The target is a DUF1579 domain-containing protein from Pseudoroseomonas. Its binding site spans strands and loops, where nonpolar side chains lie among polar and acidic ones.

Target sequence: MKTDIRDEHRWLHRLIGAWRFEGGCETEGEPSGRFEGRETVRGLGEAWIIGEGEGHSPEGQPHRSLMTLGYDPARGRFVGNFVSSMMTHQWVYEGGLSGETLVLDTMGPSFTGEDGLVAYQDIITFEADGVRRLTSRMRQNSGWKQVVEAVYRREG

The starting design is an 80-residue minibinder: GETEEELAGDQFQVAIFFKLFDDDELKEIYEKAKKLVKKNPDKDILRFTLSSGQKIKMTKAQFKLFAKRYRRRQRRKRRR

Predicted starting complex, target first:
């Protein structure tokens, strides 16, 4: 084996498996901001994981996604990306781990619609056996604002 | 033109506005966007700035969805 596998890589292996997710940006119980689906996460060797997602928007539109995550020991950072069939923007990740929480920094289009890219964090937290949470927050002048929350429950 | 995928994305985008903004800001968005639609009926893109300095860009299709949700929200608040 030529790869220097660290505890950070082994932490990512915890994501391997089949998951059902649901979430969104709901306020006052409005269903129009919710999404749901499934994600299958597998290893690509021991240094990377690949997550393939599929689901439906609140109005039933199908979507597919692909996530890659790894850890670069030379930089001391988690690295990866996320792409979705609903967007042309590739979300490029760099992040760090603290306990049960992985914080992935990235840049992307503003949800308020302004031109250019703004800072986001996608935050993955393991909560209970078979349960993890994704929180996404966008940087505004007033600080971080949560824009998405989703719960992933392991299937099987 | 808009597709079903674009409309679904518009609904998600609009839902996030209600997550990001408080009642005063949502009212300001509604009023400013409504004025722009009346002033420029042929323009598809609405751009304006809130009193907070926050810049907003939305399409007329997004505004139609926003306005429907905003009016429904206001009716619910009046009944409390």
């Amino acid at each position: 084996m030529k790869t220097d596998i660290r505890d950070e890589h082994r932490w990512l292996h915890r994501l391997i498996g089949a998951w059902r997710f649901e979430g969104g940006c709901e306020t006052e119980g409005e269903p129009s901001g919710r999404f749901e689906g499934r994600e299958t996460v597998r290893g690509l060797g021991e240094a990377w994981i690949i997550g393939e997602g599929e689901g439906h928007s609140p109005e039933g539109q199908p979507h597919r996604s692909l996530m890659t995550l790894g850890y670069d020991p030379a930089r001391g950072r988690f690295v990866g990306n996320f792409v979705s069939s609903m967007m042309t923007h590739q979300w490029v990740y760099e992040g760090g781990l603290s306990g049960e929480t992985l914080v992935l920094d990235t840049m992307g289009p503003s949800f308020t619609g302004e031109d250019g890219l703004v800072a986001y964090q996608d935050i993955i937290t393991f909560e209970a056996d078979g349960v993890r949470r994704l929180t996404s927050r966008m940087r505004q002048n007033s600080g971080w604002k949560q824009v998405v929350e989703a719960v992933y429950r392991r299937e099987g | 033109g808009e597709t079903e995928e674009e409309l679904a994305g518009d609904q998600f985008q609009v839902a996030i506005f209600f997550k990001l903004f408080d009642d005063d800001e949502l009212k300001e968005i509604y009023e400013k966007a409504k004025k722009l639609v009346k002033k420029n009926p042929d323009k598809d893109i609405l751009r304006f700035t809130l009193s907070s300095g926050q810049k907003i860009k939305m399409t007329k299709a997004q505004f139609k969805l926003f306005a429907k949700r905003y009016r429904r929200r206001q009716r619910r608040k009046r009944r409390r």

Every structure here is computed, and every gain or loss in binding is a prediction rather than a measurement.

## Position 17

What happens with leucine in place of Phe17, which rests on target Thr112 from the binder's first helix?

The modelled interface improves, and this mutant becomes the running best. The binder shifts, and Leu17 only grazes target Phe111 and Thr112. A smaller side chain may let the helix settle more comfortably against that loop.

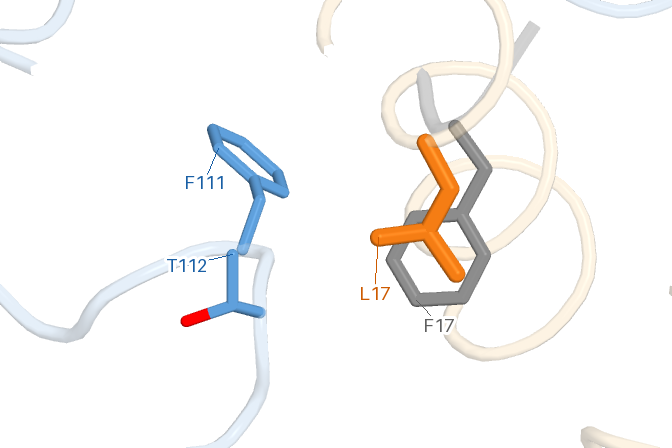
Leucine (orange) in place of Phe17 (gray), with target Phe111 and Thr112 (blue). Each close-up shows one of several predicted models, with close polar atoms joined by dashes; a bond that most other predictions lack is treated as absent in the text.

## Positions 4, 20, 73 and 76

Binder Glu4 grazes target Gln61, Leu20 lies against target Met138, Gln140 and Lys145, Arg73 has no steady partner, and Arg76 pairs with target Glu30. What if tyrosine, asparagine, valine and tyrosine take their respective places?

The mutant is a far poorer predicted binder and cannot be placed reliably on the target. Lost nonpolar packing and a lost salt bridge are both plausible causes.

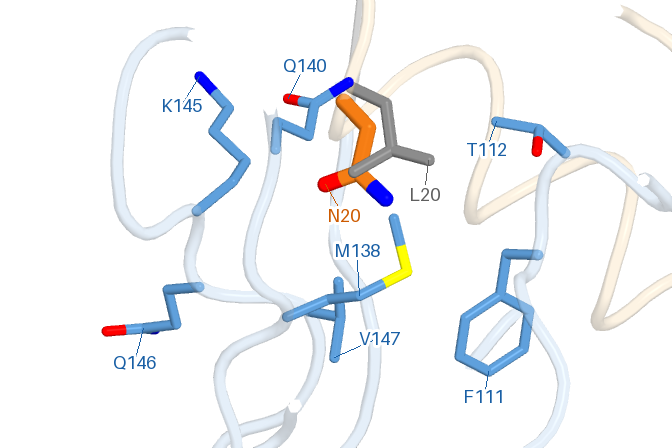
Asparagine in place of Leu20, overlaid on the earlier pose, with target Met138, Gln140 and Lys145.

## Positions 11, 12 and 72

Binder Gln11 touches target Glu59, Phe12 meets target Pro58 and Phe111, and Arg72 pairs with target Glu30. How do lysine, serine and isoleucine fare in their respective places?

Predicted binding holds level, so the running best stays. In a shifted pose, Lys11 grazes target Glu59, Ser12 hydrogen-bonds to it, and Ile72 has no steady partner. New polar contacts may offset the lost ring and salt bridge.

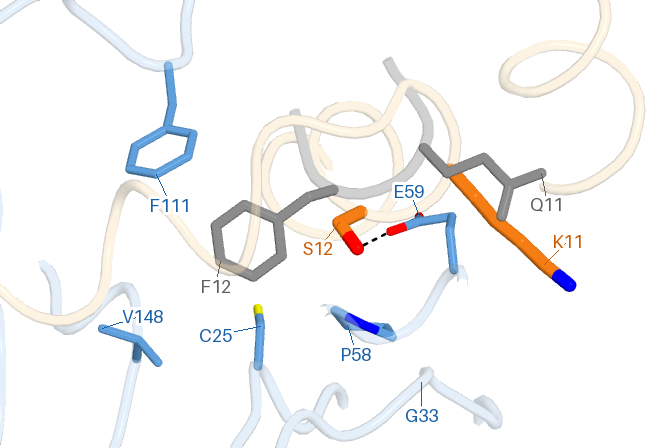
Serine in place of Phe12 and lysine in place of Gln11, with target Pro58, Glu59 and Phe111.

## Position 20

What does phenylalanine do in place of Leu20, the first-helix residue against target Met138, Gln140 and Lys145?

It is expected to hurt. The ring also reaches target Thr112 and Val147, but binder Phe12 leaves target Phe111 and binder Gln54 loses its hydrogen bond to target Glu114. Fitting the extra bulk seems to cost contacts elsewhere.

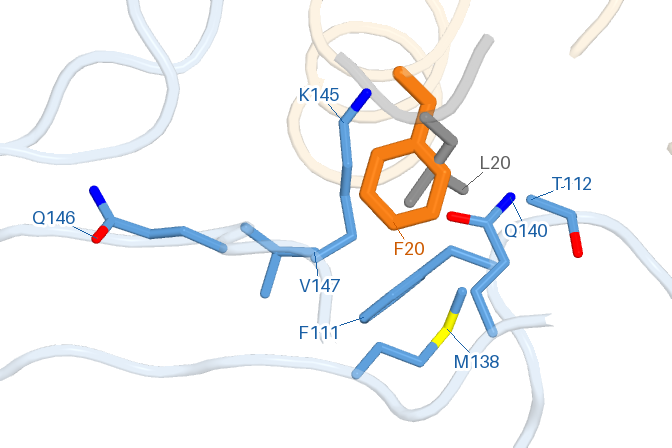
Phenylalanine in place of Leu20, with target Thr112, Met138, Lys145 and Val147.

## Position 4

How does proline fare in place of Glu4, which brushes target Gln61 near the start of the first helix?

The modelled interface is about as good, and the replacement is not kept. The binder moves, setting Pro4 on target Trp91. Proline is often tolerated in a helix's first turn, which may apply here.

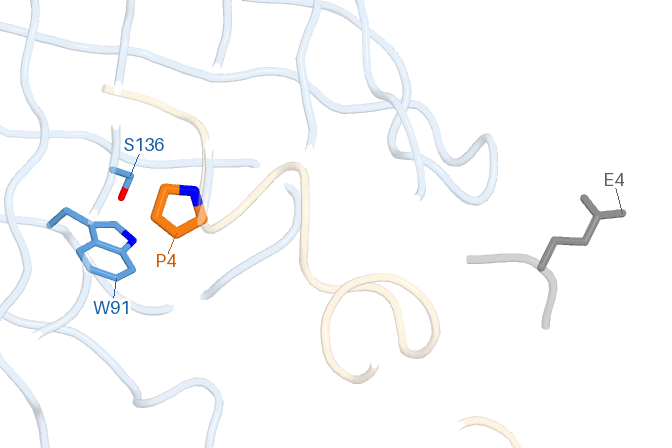
Proline in place of Glu4, the old binder overlaid on the new pose, with target Trp91 and Ser136.

## Position 20 again

What about isoleucine in place of Leu20, beside target Met138, Gln140 and Lys145?

Predicted binding hardly changes, and leucine stays. Ile20 touches only target Lys145, which suggests that similar size and nonpolar character suffice.

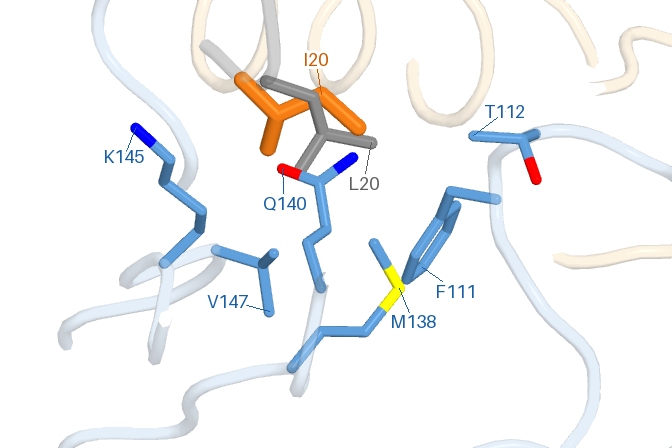
Isoleucine in place of Leu20, with target Met138, Gln140 and Lys145.

## Position 12

What comes of methionine in place of Phe12, whose ring meets target Pro58 and Phe111?

It is expected neither to help nor to hurt, and is set aside. Met12 lies against target Phe35 and Pro58, so a flexible nonpolar chain can apparently stand in for the ring.

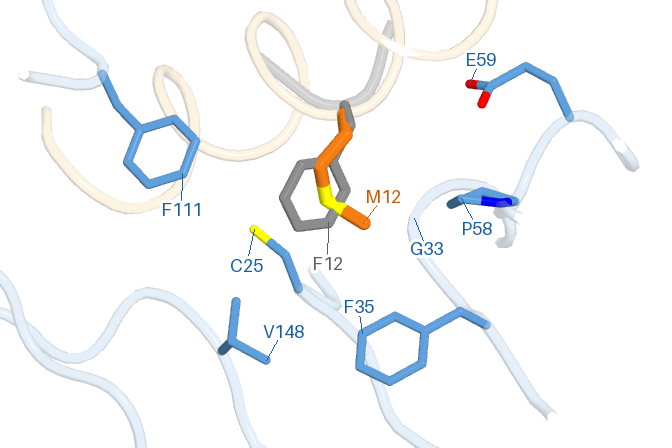
Methionine in place of Phe12, with target Phe35, Pro58 and Phe111.

## Positions 4, 16 and 19

Along the binder's first helix, Glu4 brushes target Gln61, Ile16 sits among target Cys25, Phe111 and Val147, and Lys19 touches target Cys25 and Thr27. What if alanine, leucine and tryptophan take their respective places?

The modelled interface deteriorates sharply, leaving no dependable pose. Bulky tryptophan or differently branched leucine might crowd target Cys25, but no replacement can be singled out.

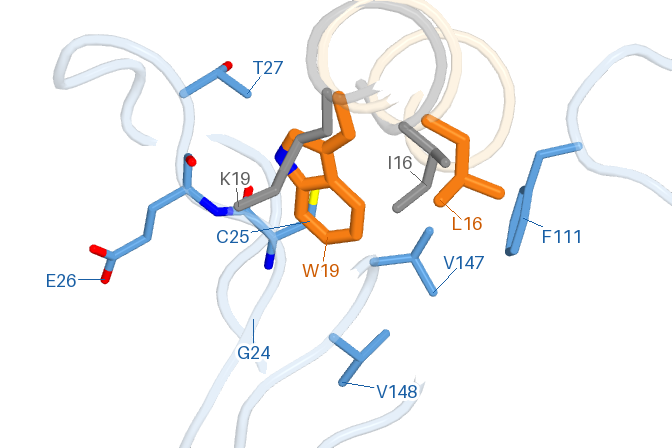
Tryptophan in place of Lys19 and leucine in place of Ile16, overlaid on the earlier pose, with target Cys25, Thr27 and Phe111.

## Position 56

How does phenylalanine do in place of Ile56, which meets target Thr112 from the binder's second strand?

The mutant is a comparable predicted binder and is not kept. The pose shifts, yet Phe56 still rests on target Thr112, implying room for a ring.

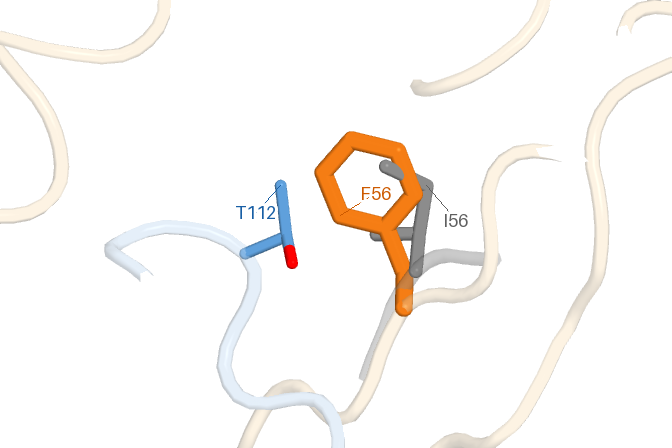
Phenylalanine in place of Ile56, with target Thr112.

## Position 16

What happens with glutamine in place of Ile16, amid target Cys25, Phe111 and Val147?

The modelled interface deteriorates. Gln16 keeps those neighbours and hydrogen-bonds to the backbone of target Val147, while binder Lys19 and Arg69 lose hold of target Thr27. The new bond probably does not repay moving an amide from water into a nonpolar patch.

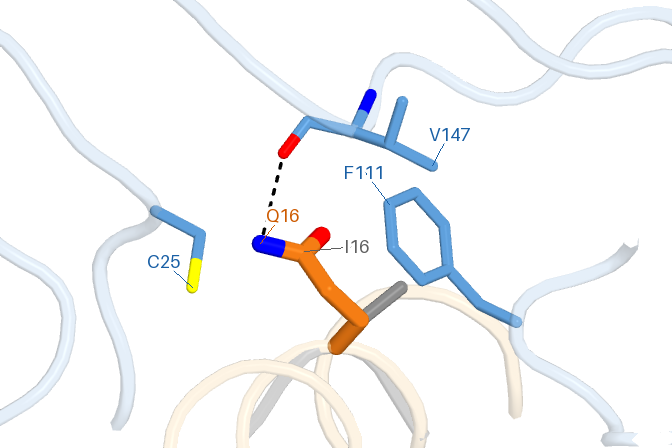
Glutamine in place of Ile16, with target Cys25, Phe111 and Val147.

## Positions 11, 16 and 39

Binder Gln11 touches target Glu59, Ile16 occupies that same patch, and Lys39 in the second helix has no steady partner. What do glutamate, valine and glutamate do in their respective places?

They give a better predicted binder, the new running best. The pose shifts, Val16 keeps the patch, and Glu11 forms a backbone hydrogen bond to target Glu59 despite their like charges. Binder Glu2 and Lys19 gain hydrogen bonds to target Tyr152 and Glu26, respectively. This reseating may explain the gain, which belongs to the replacements jointly.

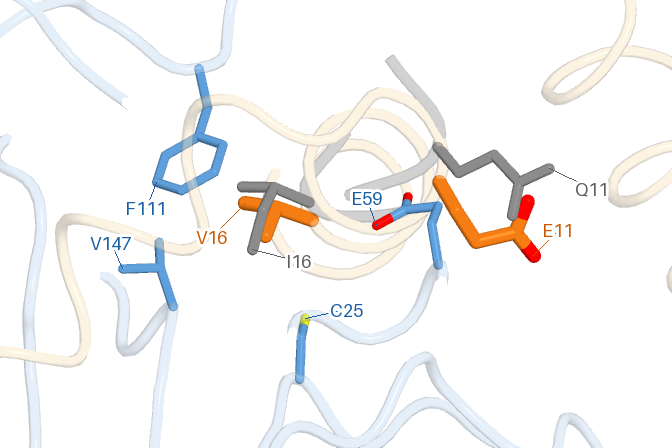
Valine in place of Ile16 and glutamate in place of Gln11, with target Cys25, Glu59, Phe111 and Val147.

## Position 20 alongside Val16

Binder Leu20 still meets target Met138, Gln140 and Lys145, so how does isoleucine fare in its place now?

Again the modelled interface holds steady, and leucine stays. Ile20 touches target Gln140 and Lys145, consistent with a spot that accepts either shape.

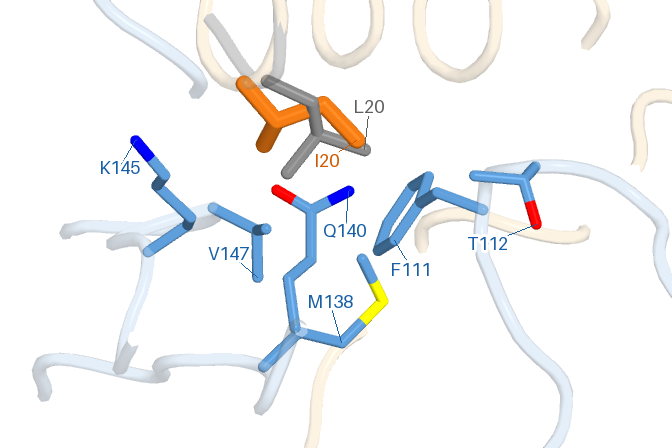
Isoleucine in place of Leu20, with target Met138, Gln140 and Lys145.

## Position 23

What about glutamate in place of Asp23, a second-helix residue with no lasting target contact?

Predicted binding is much the same, and aspartate stays. Glu23 finds no partner either and carries the same charge, which probably explains the result.

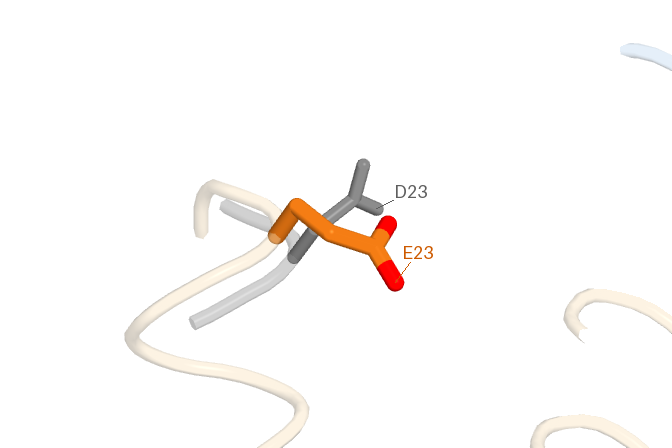
Glutamate in place of Asp23, with no target residue near enough to draw.

## Positions 4, 5, 20 and 73

Binder Glu4 now lies on target Trp91 near Asp122, and Glu5 hydrogen-bonds to target His63 and Ser65. Binder Leu20 meets target Met138, Gln140 and Lys145, while Arg73 lacks a steady partner. What follows from aspartate in place of both glutamates, glutamine in place of Leu20 and methionine in place of Arg73?

The combination is expected to hurt greatly, and no reliable pose emerges. As with asparagine earlier, a polar residue at binder position 20 is suspect, though the aspartates could also weaken the helix.

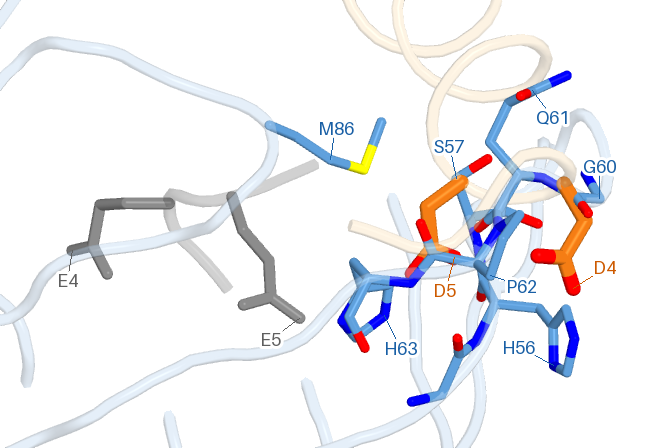
Aspartate in place of Glu4 and Glu5, overlaid on the earlier pose, with target Gln61, Pro62 and His63.

## Positions 2, 7 and 54

Binder Glu2 touches target Phe21, Phe82 and Tyr152, Leu7 rests on target Trp91 and Phe111, and Gln54 hydrogen-bonds to target Glu114. What if alanine, tyrosine and leucine take their respective places?

The result is a poorer predicted binder. Ala2 and Leu54 merely brush the target, and Tyr7 lies on target His63. Losing the hydrogen bonds of Glu2 and Gln54 may contribute, as may the altered packing.

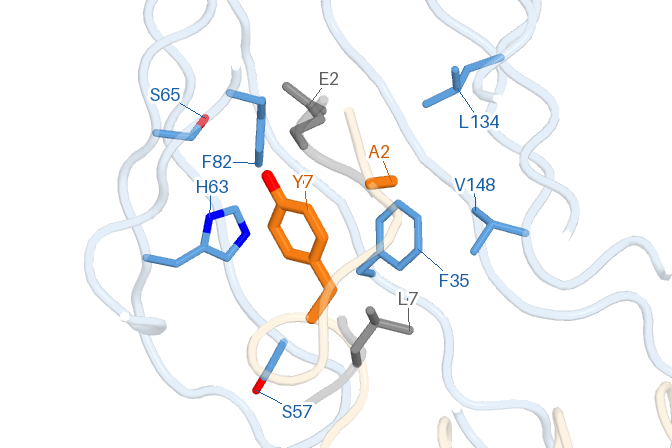
Tyrosine in place of Leu7 and alanine in place of Glu2, the old binder overlaid on the new pose, with target His63, Phe82 and Leu134.

## Positions 4, 7, 19 and 57

Binder Glu4 and Leu7 rest on target Trp91, the former near target Asp122. Binder Lys19 touches target Cys25, Glu26 and Thr27, and Lys57 bonds to the backbone of target Thr112 and pairs with target Asp115. How do proline, lysine, valine and arginine fare in their respective places?

The modelled interface improves greatly, and all four join the running best. In a shifted pose, Pro4 meets target Pro62, Lys7 meets target Gln61, and Val19 lies against target Cys25 and Lys145. Arg57 keeps the backbone bond without the salt bridge, and binder Glu11 gains hydrogen bonds to target Ser57 and Glu59. Relief of charge repulsion and compact packing by valine may contribute, but the credit cannot be divided, and proline alone made little difference earlier.

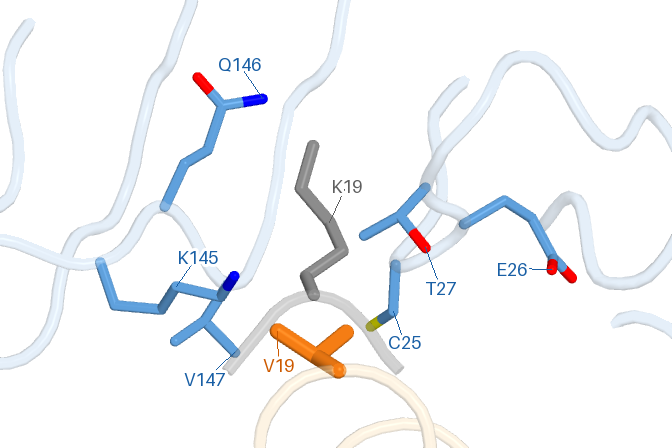
Valine in place of Lys19, with target Cys25, Thr27 and Lys145.

## What does this target want?

That last mutant is the best overall, a far better predicted binder than the start: GETPEEKAGDEFQVAVLFVLFDDDELKEIYEKAKKLVKENPDKDILRFTLSSGQKIRMTKAQFKLFAKRYRRRQRRKRRR

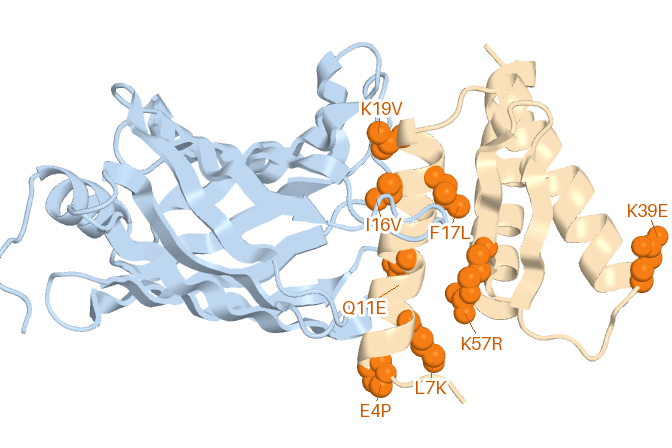
The final complex, target pale blue and binder pale orange, with side chains that differ from the start as orange spheres.

The predictions favor a nonpolar face on the first helix, with binder Phe12, Val16, Leu17, Val19 and Leu20 covering target Cys25, Phe111, Thr112, Met138 and Val147. Moderate size suits much of this face: leucine outdoes phenylalanine at 17 and 20, and isoleucine also serves at 20. Position 12 is more tolerant, and the valines are supported only in combinations.

Polar contacts surround that face in the model. Binder Glu11 hydrogen-bonds to target Ser57 and Glu59; binder Gln13, Gln54 and the backbone of Arg57 hold the target loop around Thr112; and binder Arg69 and Arg76 pair with target Glu30.

The predictions argue against glutamine at 16 and phenylalanine at 20, even though each adds local contacts. Less certainly, they also disfavor polar residues at 20 and tryptophan at 19.